Antibody substitutions against a DUF3576 domain-containing protein

The target is a DUF3576 domain-containing protein from Roseobacteraceae: MFVALTGCGFLGFGGGASAPAAAPSGPNPYLYNASLQVLSFLPLESANQSTGQIVYGFGRAPGAAQSYRVVATVTSNALDARSLVVDVRSASGAASREVRRGIEDAIYTRARALRIADLAP

The starting antibody Fv, numbered sequentially along each of its VH and VL chains: VH: EVQLVESGAEVKKPGSSVKVSCKASGGSFLLLVISWVRQAPGQGLEWMGRITTIFDATRYAQKFQGRVTITADESTSTAYMELSSLRSEDTAVYYCARAELATSINMFEYWGQGTTVTVSS VL: QSALTQPASVSGSLGQSVTISCTGTSSDFGRFNEVSWYQQHPGKAPNLMIYDTTRPSGVSNRFSGSKSGNTASLTISGLQAEDEADYYCSSRTNSQALVFGGGTKLTVL

Modelled complex:
Amino acid sequence: MFVALTGCGFLGFGGGASAPAAAPSGPNPYLYNASLQVLSFLPLESANQSTGQIVYGFGRAPGAAQSYRVVATVTSNALDARSLVVDVRSASGAASREVRRGIEDAIYTRARALRIADLAP
Amino acid sequence: EVQLVESGAEVKKPGSSVKVSCKASGGSFLLLVISWVRQAPGQGLEWMGRITTIFDATRYAQKFQGRVTITADESTSTAYMELSSLRSEDTAVYYCARAELATSINMFEYWGQGTTVTVSS
Amino acid sequence: QSALTQPASVSGSLGQSVTISCTGTSSDFGRFNEVSWYQQHPGKAPNLMIYDTTRPSGVSNRFSGSKSGNTASLTISGLQAEDEADYYCSSRTNSQALVFGGGTKLTVL
Repeated sequence: MFVALTGCGFLGFGGGASAPAAAPSGPNPYLYNASLQVLSFLPLESANQSTGQIVYGFGRAPGAAQSYRVVATVTSNALDARSLVVDVRSASGAASREVRRGIEDAIYTRARALRIADLAP
Repeated sequence: EVQLVESGAEVKKPGSSVKVSCKASGGSFLLLVISWVRQAPGQGLEWMGRITTIFDATRYAQKFQGRVTITADESTSTAYMELSSLRSEDTAVYYCARAELATSINMFEYWGQGTTVTVSS
Repeated sequence: QSALTQPASVSGSLGQSVTISCTGTSSDFGRFNEVSWYQQHPGKAPNLMIYDTTRPSGVSNRFSGSKSGNTASLTISGLQAEDEADYYCSSRTNSQALVFGGGTKLTVL
């Protein structure tokens, strides 16, 4: 929502401000970094900033009943809750919608905080 | 209202086990991280381990690895800590402490009142 | 025993300021971020006073946190009698375990 309103979608994604005609592209960096921070206690399997995909959960760990797979995907440059998709799975199936949205909201809230801190005078 | 309520005081013999409960109210239980922290008389705080409830994923301090088991039951919003092979030096107050995924696993904003466990020969 | 080092005690007079340090080794805490501070009165559970450099809602603005390198500091200004307590820092290690400092007893003179 915020990116489309100005045609100057440079705000909120940290791209080069001196490129006037170019629209920002790639996964939103605040959502990407917030995903890493909120889920940092999980074993990281892979992270690709250019695709926006972060995979957690393999290789864990004595004491856990089983491995979990968490995939966080930042799908656009917009700092918008819809630019983030989190999939959580275990042997018992996918996490409920309420749990997935809770994690997504937590990541989005952290991403807004990172942006505010980054833009502070 | 956010609250953590622990089970009552226990007196145990060396070599036995103790299981302390921590009932969490307020907020979404699956978005919590529950840590267990103990404090021997006149001593400092000692982190024992944690469970990330959504993932049923545990992490234990090396000192307690093999003797501690942390579990969580979503249906009752209750976490448990069991310490086996008790010794007199395990005499302590045992706290549960709660963090949320949105903030950090090191941000214990809410604590249980503590459970005194006495191990006497 | 603790990989986080705090002074055993500090003291200050009513109305003055004190600073409590917390130092972690670089080998255990490669990024010394997310240090939290807890206040504990005798017989009570700890209370969160500072997370990193942020003060939670309901905590007096007399409490502030700072960090430099591998040292975090808790500063308490305008000391009051009720500030007399034990203070603990905590941080997570490179392996994502948590560690508490050994604690600092604050005496208000």

Nothing here is measured; all structures and outcomes are computed predictions.

Round 1 changes L to K at position 31 and T to I at position 52, both in VH. VH L31 rests against target G102, and VH T52 against target F41. Is this pair bad news for predicted binding?

No, it is very good news, and the variant becomes the best design so far. VH K31 forms a salt bridge with target D105, and VH I52 stays on target F41, although VH L101 loses touch with that ring. The charge pair or the more hydrophobic partner for the ring could explain the gain, but neither is tested alone.

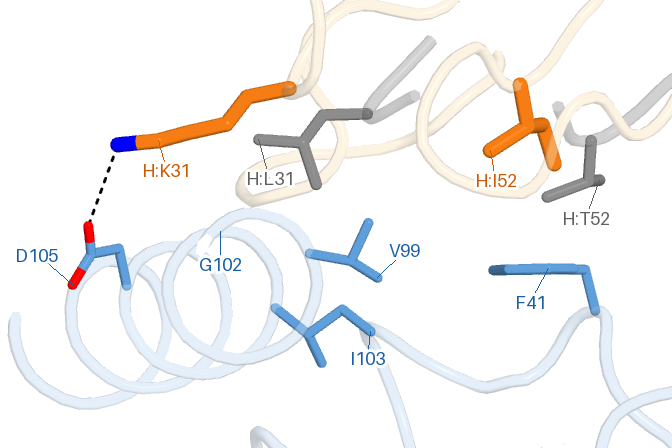
VH L to K at position 31 and T to I at position 52 near target F41, G102 and D105, with old side chains gray, new ones orange and target residues blue. In every panel, a dashed line is a polar contact in that particular model; the text follows the consensus of the predictions, so the two can differ.

Round 2 changes L to H at position 30 and F to Y at position 55 in VH. VH L30 touches target E98, while VH F55 nestles among target L39, F41, Y68, V70 and I103. What is the predicted consequence for binding?

Binding is greatly reduced in the model, and both substitutions are dropped. The antibody cannot be placed reliably, so its new contacts are unknown. A hydroxyl may be unwelcome in that hydrophobic pocket, though the histidine could also be responsible.

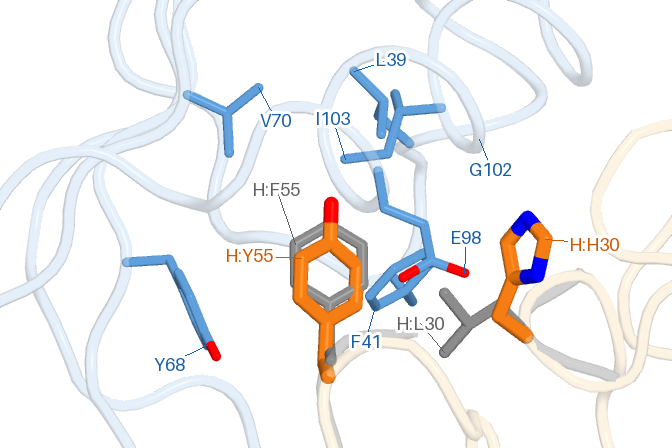
VH F to Y at position 55 and L to H at position 30, overlaid on the earlier pose near target F41, Y68, E98 and I103.

Round 3 changes A to S at position 102 of VH and R to D at position 31 of VL. VH A102, in CDR-H3, lies against target helix residues A106 and T109, while VL R31 has no lasting contact with the target. Do these substitutions strengthen predicted binding?

Yes, they do, and both are carried forward. VH S102 keeps the same partners and VL D31 still makes no stable contact. Elsewhere, VH L101 and I105 settle onto target F41, while VH T58 loses a hydrogen bond to the backbone of target G63. CDR-H3 may be better seated, but the contacts do not reveal which substitution matters.

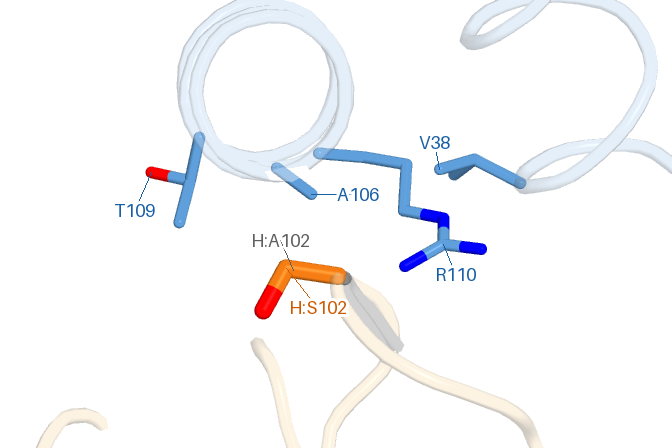
VH A to S at position 102, beside target A106, T109 and R110.

Round 4 changes L to I at position 101 of VH and Q to L at position 96 of VL. VH L101 fits against target V38, F41 and A106, and VL Q96 grazes target S40 and F41. Is predicted binding gained or reduced?

It is sharply reduced, so neither is kept. VH I101 retains target V38 and A106 but loses F41, while VL L96 presses on target F41 and P62. The antibody shifts, bringing VH A57 and T58 onto target A64 and G63 and breaking the hydrogen bond from VL R92 to target S40. Either isoleucine's different branching or the new hydrophobic VL contact may pull the interface out of register.

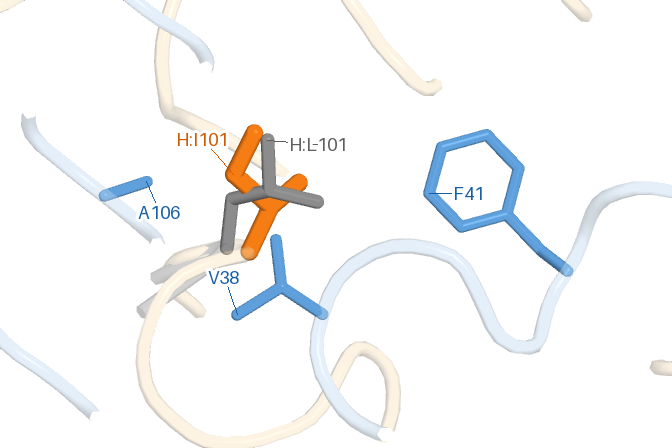
VH L to I at position 101, with target V38, F41 and A106.

Round 5 changes K to H at position 31 and I to N at position 105 in VH. VH K31 touches target G102 and pairs with D105, and VH I105 leans on target F41. Does this strengthen or weaken the modelled complex?

It weakens it considerably, and the pair is discarded. VH H31 keeps target G102 but lacks the salt bridge, and VH N105 only brushes target F41. Placing a polar amide beside that ring is a plausible cost, though it cannot be separated from the effect of the histidine.

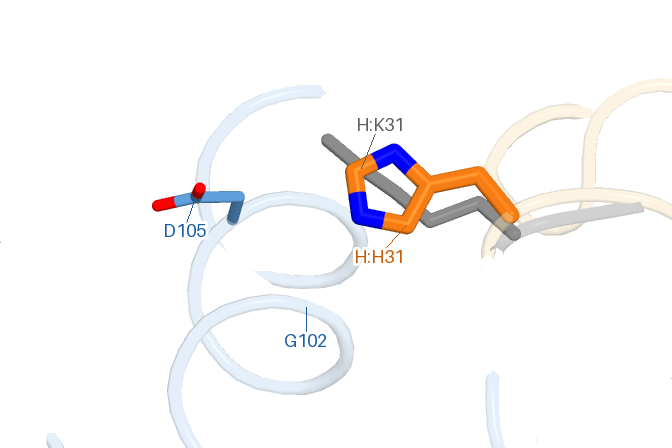
VH K to H at position 31, with target G102 and D105.

Round 6 changes only Q to M at position 96 of VL, in CDR-L3, where the glutamine skims target S40 and F41. Is that bad news for predicted binding?

Yes, it is very bad news, and glutamine stays. VL M96 lies against target F41 and the antibody shifts, as it does in the variant with leucine here. This suggests that a hydrophobic side chain at this position gains its local contact at the expense of the overall fit.

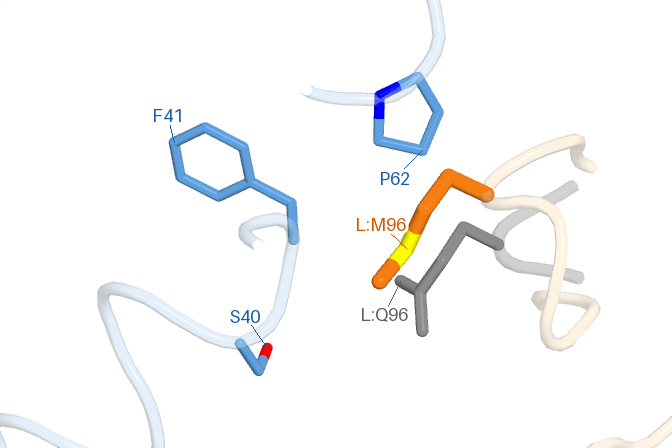
VL Q to M at position 96, with target S40, F41 and P62.

Round 7 changes I to M at position 52 of VH, in CDR-H2, where the isoleucine sits against target F41. How would you summarise the predicted effect on binding?

Binding is expected to be reduced, so isoleucine stays. VH M52 still meets target F41, and VH A57 gains a contact with target A64. The contacts do not explain the loss, though a flexible methionine may support the ring less well than a compact, branched side chain.

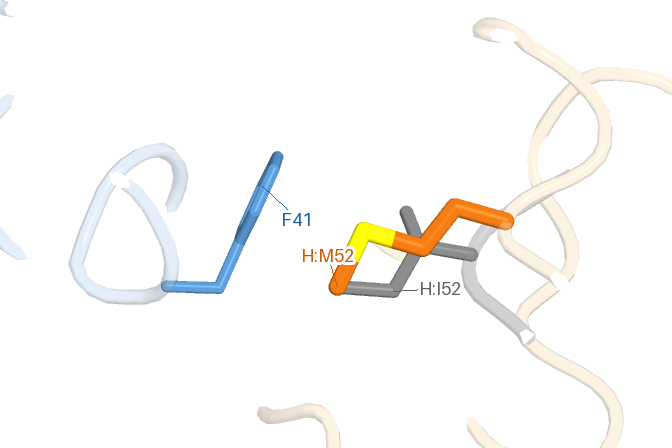
VH I to M at position 52, beside target F41.

Round 8 changes F to L at position 55 of VH, also in CDR-H2. The phenylalanine contacts target F41, Y68, V70 and I103. Does this substitution strengthen predicted binding?

Yes, it does, and this becomes the best design so far. VH L55 keeps target F41, Y68 and I103 but no longer reaches V70. Target F41 gains VH A57 as a partner and loses VH I105. The smaller leucine probably preserves the hydrophobic match while letting the loop settle more comfortably.

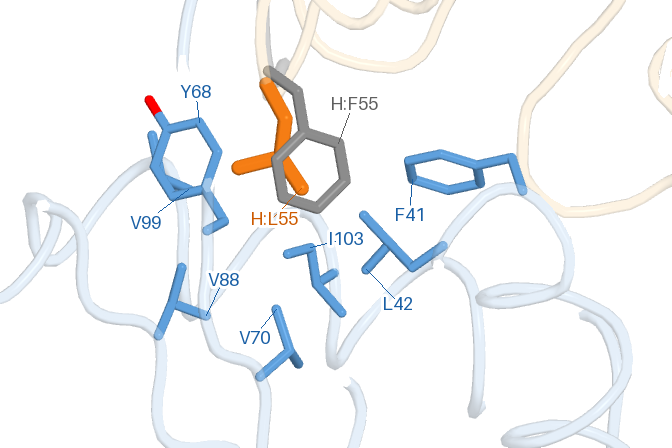
VH F to L at position 55, among target F41, Y68, V70 and I103.

Round 9 changes L to F at both positions 30 and 55 of VH. VH L30 lies along target E98, and VH L55 meets target F41, Y68 and I103. Is binding gained or reduced in the model?

It is much reduced, and both leucines remain. VH F30 touches target V99 as well as E98, and VH F55 keeps the leucine's partners. However, VH I54 loses target I103 and VH A57 loses target F41, which suggests that the bulkier rings displace their neighbours.

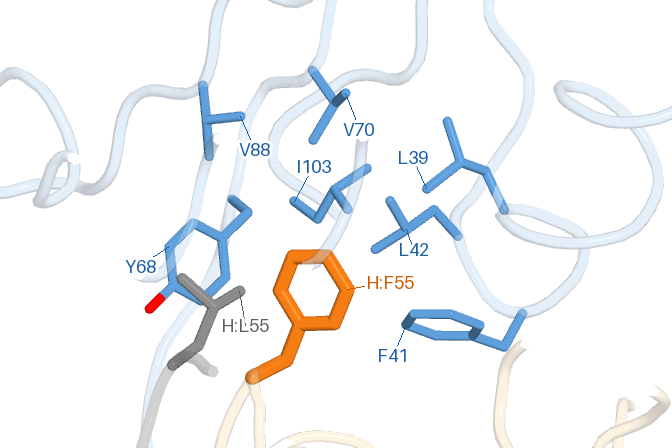
VH L to F at position 55, among target F41, L42, Y68 and I103.

Round 10 changes I to F at position 52 and L to P at position 101 in VH. Both old residues touch target F41, and VH L101 also reaches target V38 and A106. Is the complex predicted to strengthen or weaken?

It is predicted to weaken greatly, and neither substitution is kept. No dependable bound arrangement emerges. Proline may distort CDR-H3 and phenylalanine may crowd target F41, but there are no contacts to confirm either idea.

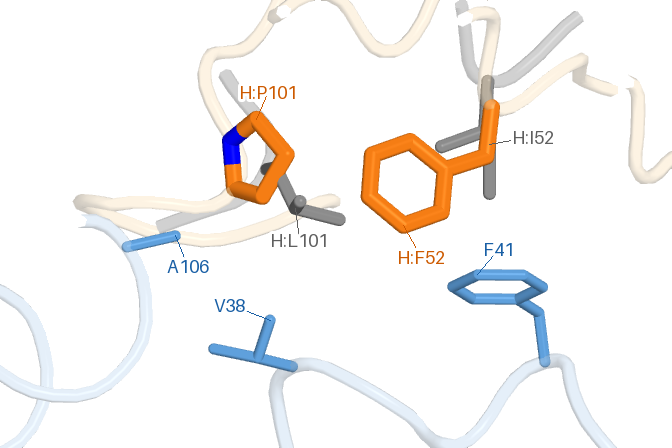
VH L to P at position 101 and I to F at position 52, with target V38, F41 and A106.

Round 11 changes L to G at position 30 of VH and R to K at position 92 of VL. VH L30 rests on target E98, and VL R92 hydrogen-bonds to target S40. Is this bad news for computed binding?

Yes, it is, and the pair is set aside. VL K92 preserves the hydrogen bond, but VH G30 has no stable partner and VH A57 leaves target F41. VH R50 gains a hydrogen bond to the backbone of target F41, and VL Q96 moves against target F41 and L42. Losing the leucine, and perhaps loosening CDR-H1 with glycine, may outweigh these additions, though the lysine could contribute.

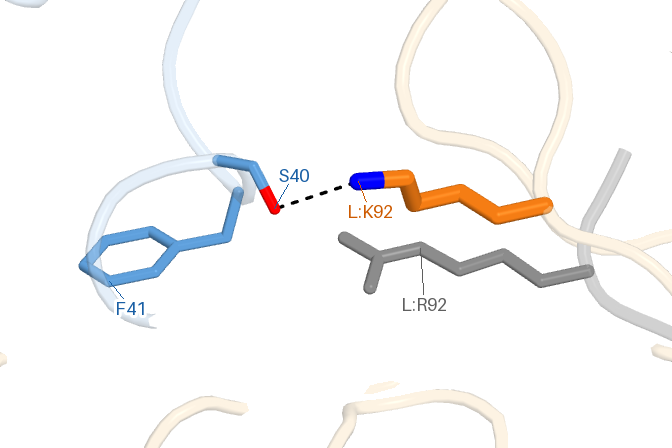
VL R to K at position 92, with target S40 and F41.

Round 12 changes K to L at position 31 of VH and Q to N at position 96 of VL. VH K31 touches target G102 and forms the salt bridge with D105, while VL Q96 now hydrogen-bonds to the backbone of target S40. What happens to predicted binding?

It is essentially unaltered, and the best design so far stands. VL N96 keeps the backbone bond, probably because it offers the same amide group. VH L31 keeps target G102 without the salt bridge, so that charge pair appears dispensable, unless the asparagine compensates for it.

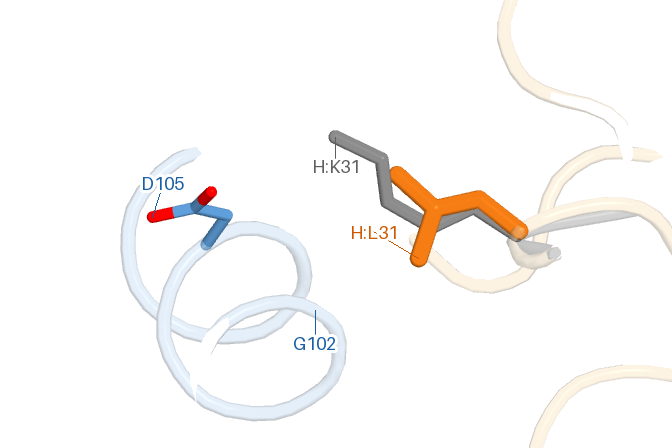
VH K to L at position 31, with target G102 and D105.

Round 13 changes R to K at position 59 and L to P at position 101 in VH. VH R59 lightly brushes target A61 and P62, while VH L101 sits against target V38, F41 and A106. Does this strengthen modelled binding?

No, it gets far weaker, and the variant is dropped. The model cannot settle on a placement for the antibody. Proline is the likelier cause, since it also appears in round 10 and replaces a well-packed leucine, although it is never tested alone.

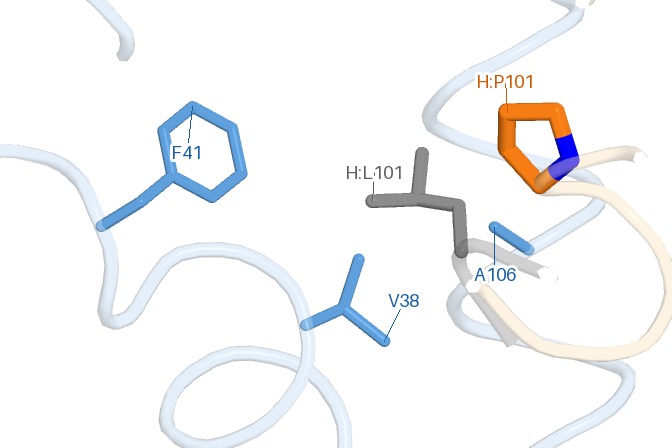
VH L to P at position 101, with target V38, F41 and A106.

Round 14 changes R to K at position 59 of VH and F to Y at position 32 of VL. VH R59 just reaches target A61 and P62, and VL F32 grazes target S40. Is predicted binding gained or reduced?

Neither; it is about the same, and the substitutions are not adopted. VH K59 makes no persistent contact, and VL Y32 still only skims target S40. These peripheral positions seem to tolerate conservative changes, which points further toward proline as the problem in round 13.

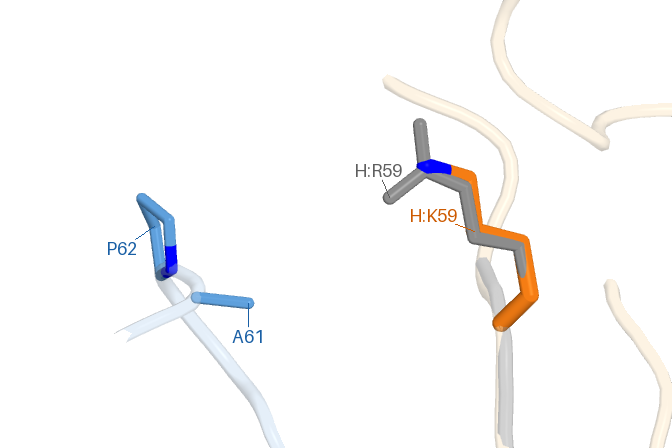
VH R to K at position 59, near target A61 and P62.

Round 15 changes L to F at position 55 and A to R at position 57 in VH. Both old residues meet target F41, and VH L55 also touches target Y68 and I103. Does this strengthen or weaken the computed complex?

It weakens it markedly, so neither is retained. VH F55 adds target L39, L42 and V70 to those partners, and VH R57 lies on target F41 and L42. The extra contacts do not account for the loss, but so much bulk, along with a charge, may suit this hydrophobic patch poorly.

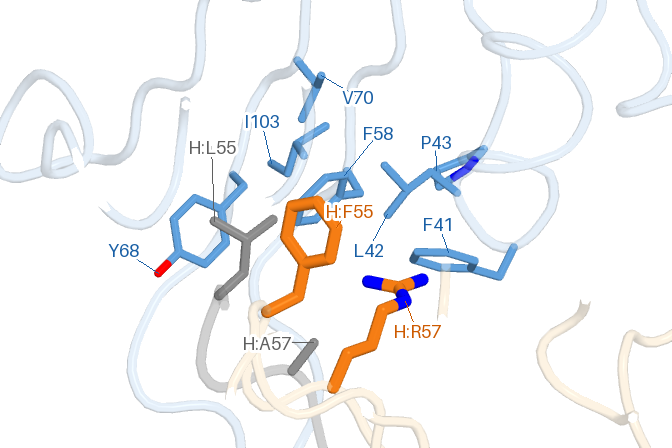
VH L to F at position 55 and A to R at position 57, with target F41, L42, Y68, V70 and I103.

Round 16 changes T to K at position 58 of VH and R to V at position 92 of VL. VH T58 skirts the target loop from P62 to A65, and VL R92 hydrogen-bonds to target S40. Is this bad news for predicted binding?

No, it is neither good nor bad, and the best design so far is unchanged. Neither new residue holds a contact with the target, while VL F32 comes to rest on target Q37. The lost hydrogen bond may matter little, or the new contact may offset it.

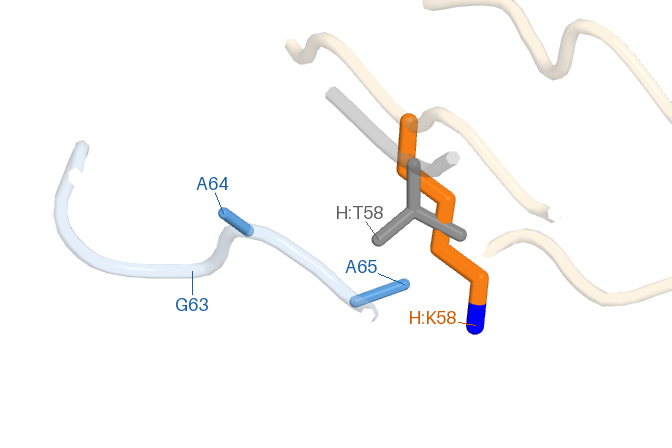
VH T to K at position 58, near target G63, A64 and A65.

The best design overall comes from round 8 and is predicted to bind far better than the starting antibody, with a confidently modelled interface. In VH it carries L to K at position 31, T to I at position 52, F to L at position 55 and A to S at position 102, and in VL it carries R to D at position 31.

Its sequence is: VH: EVQLVESGAEVKKPGSSVKVSCKASGGSFLKLVISWVRQAPGQGLEWMGRIITILDATRYAQKFQGRVTITADESTSTAYMELSSLRSEDTAVYYCARAELSTSINMFEYWGQGTTVTVSS VL: QSALTQPASVSGSLGQSVTISCTGTSSDFGDFNEVSWYQQHPGKAPNLMIYDTTRPSGVSNRFSGSKSGNTASLTISGLQAEDEADYYCSSRTNSQALVFGGGTKLTVL

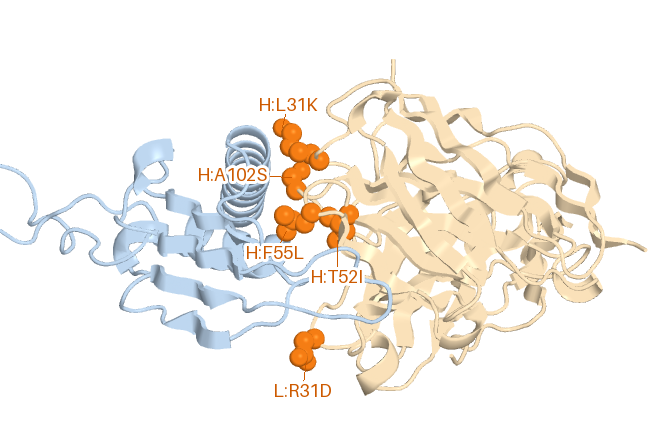
The whole final complex, with the target pale blue, the antibody pale orange and side chains that differ from the start as orange spheres.

The predictions favor medium-sized aliphatic side chains around target F41 and the neighbouring helix surfaces. These are isoleucine at VH 52, leucine at VH 55 reaching target Y68 and I103, and leucine at VH 101 reaching target V38 and A106. A small VH A57 and the unvaried VH I54 complete this core. At its edge, the favored design has VH L30 on target E98 and a small VH S102 on target A106 and T109. VL 96 does best with an amide, Q or N, that can bond to the backbone of target S40. The salt bridge from VH K31 to target D105 and the hydrogen bond from VL R92 to target S40 both appear replaceable.

The predictions argue most directly against methionine at VH 52 or VL 96, and against phenylalanine in place of leucine at VH 55. With less certainty, because the substitutions come in pairs, they also disfavor proline or isoleucine at VH 101, leucine at VL 96, histidine at VH 31, replacing VH L30, and adding polar or charged groups at VH 55, 57 or 105. On this target, a close hydrophobic fit is predicted to matter more than extra bulk or extra contacts.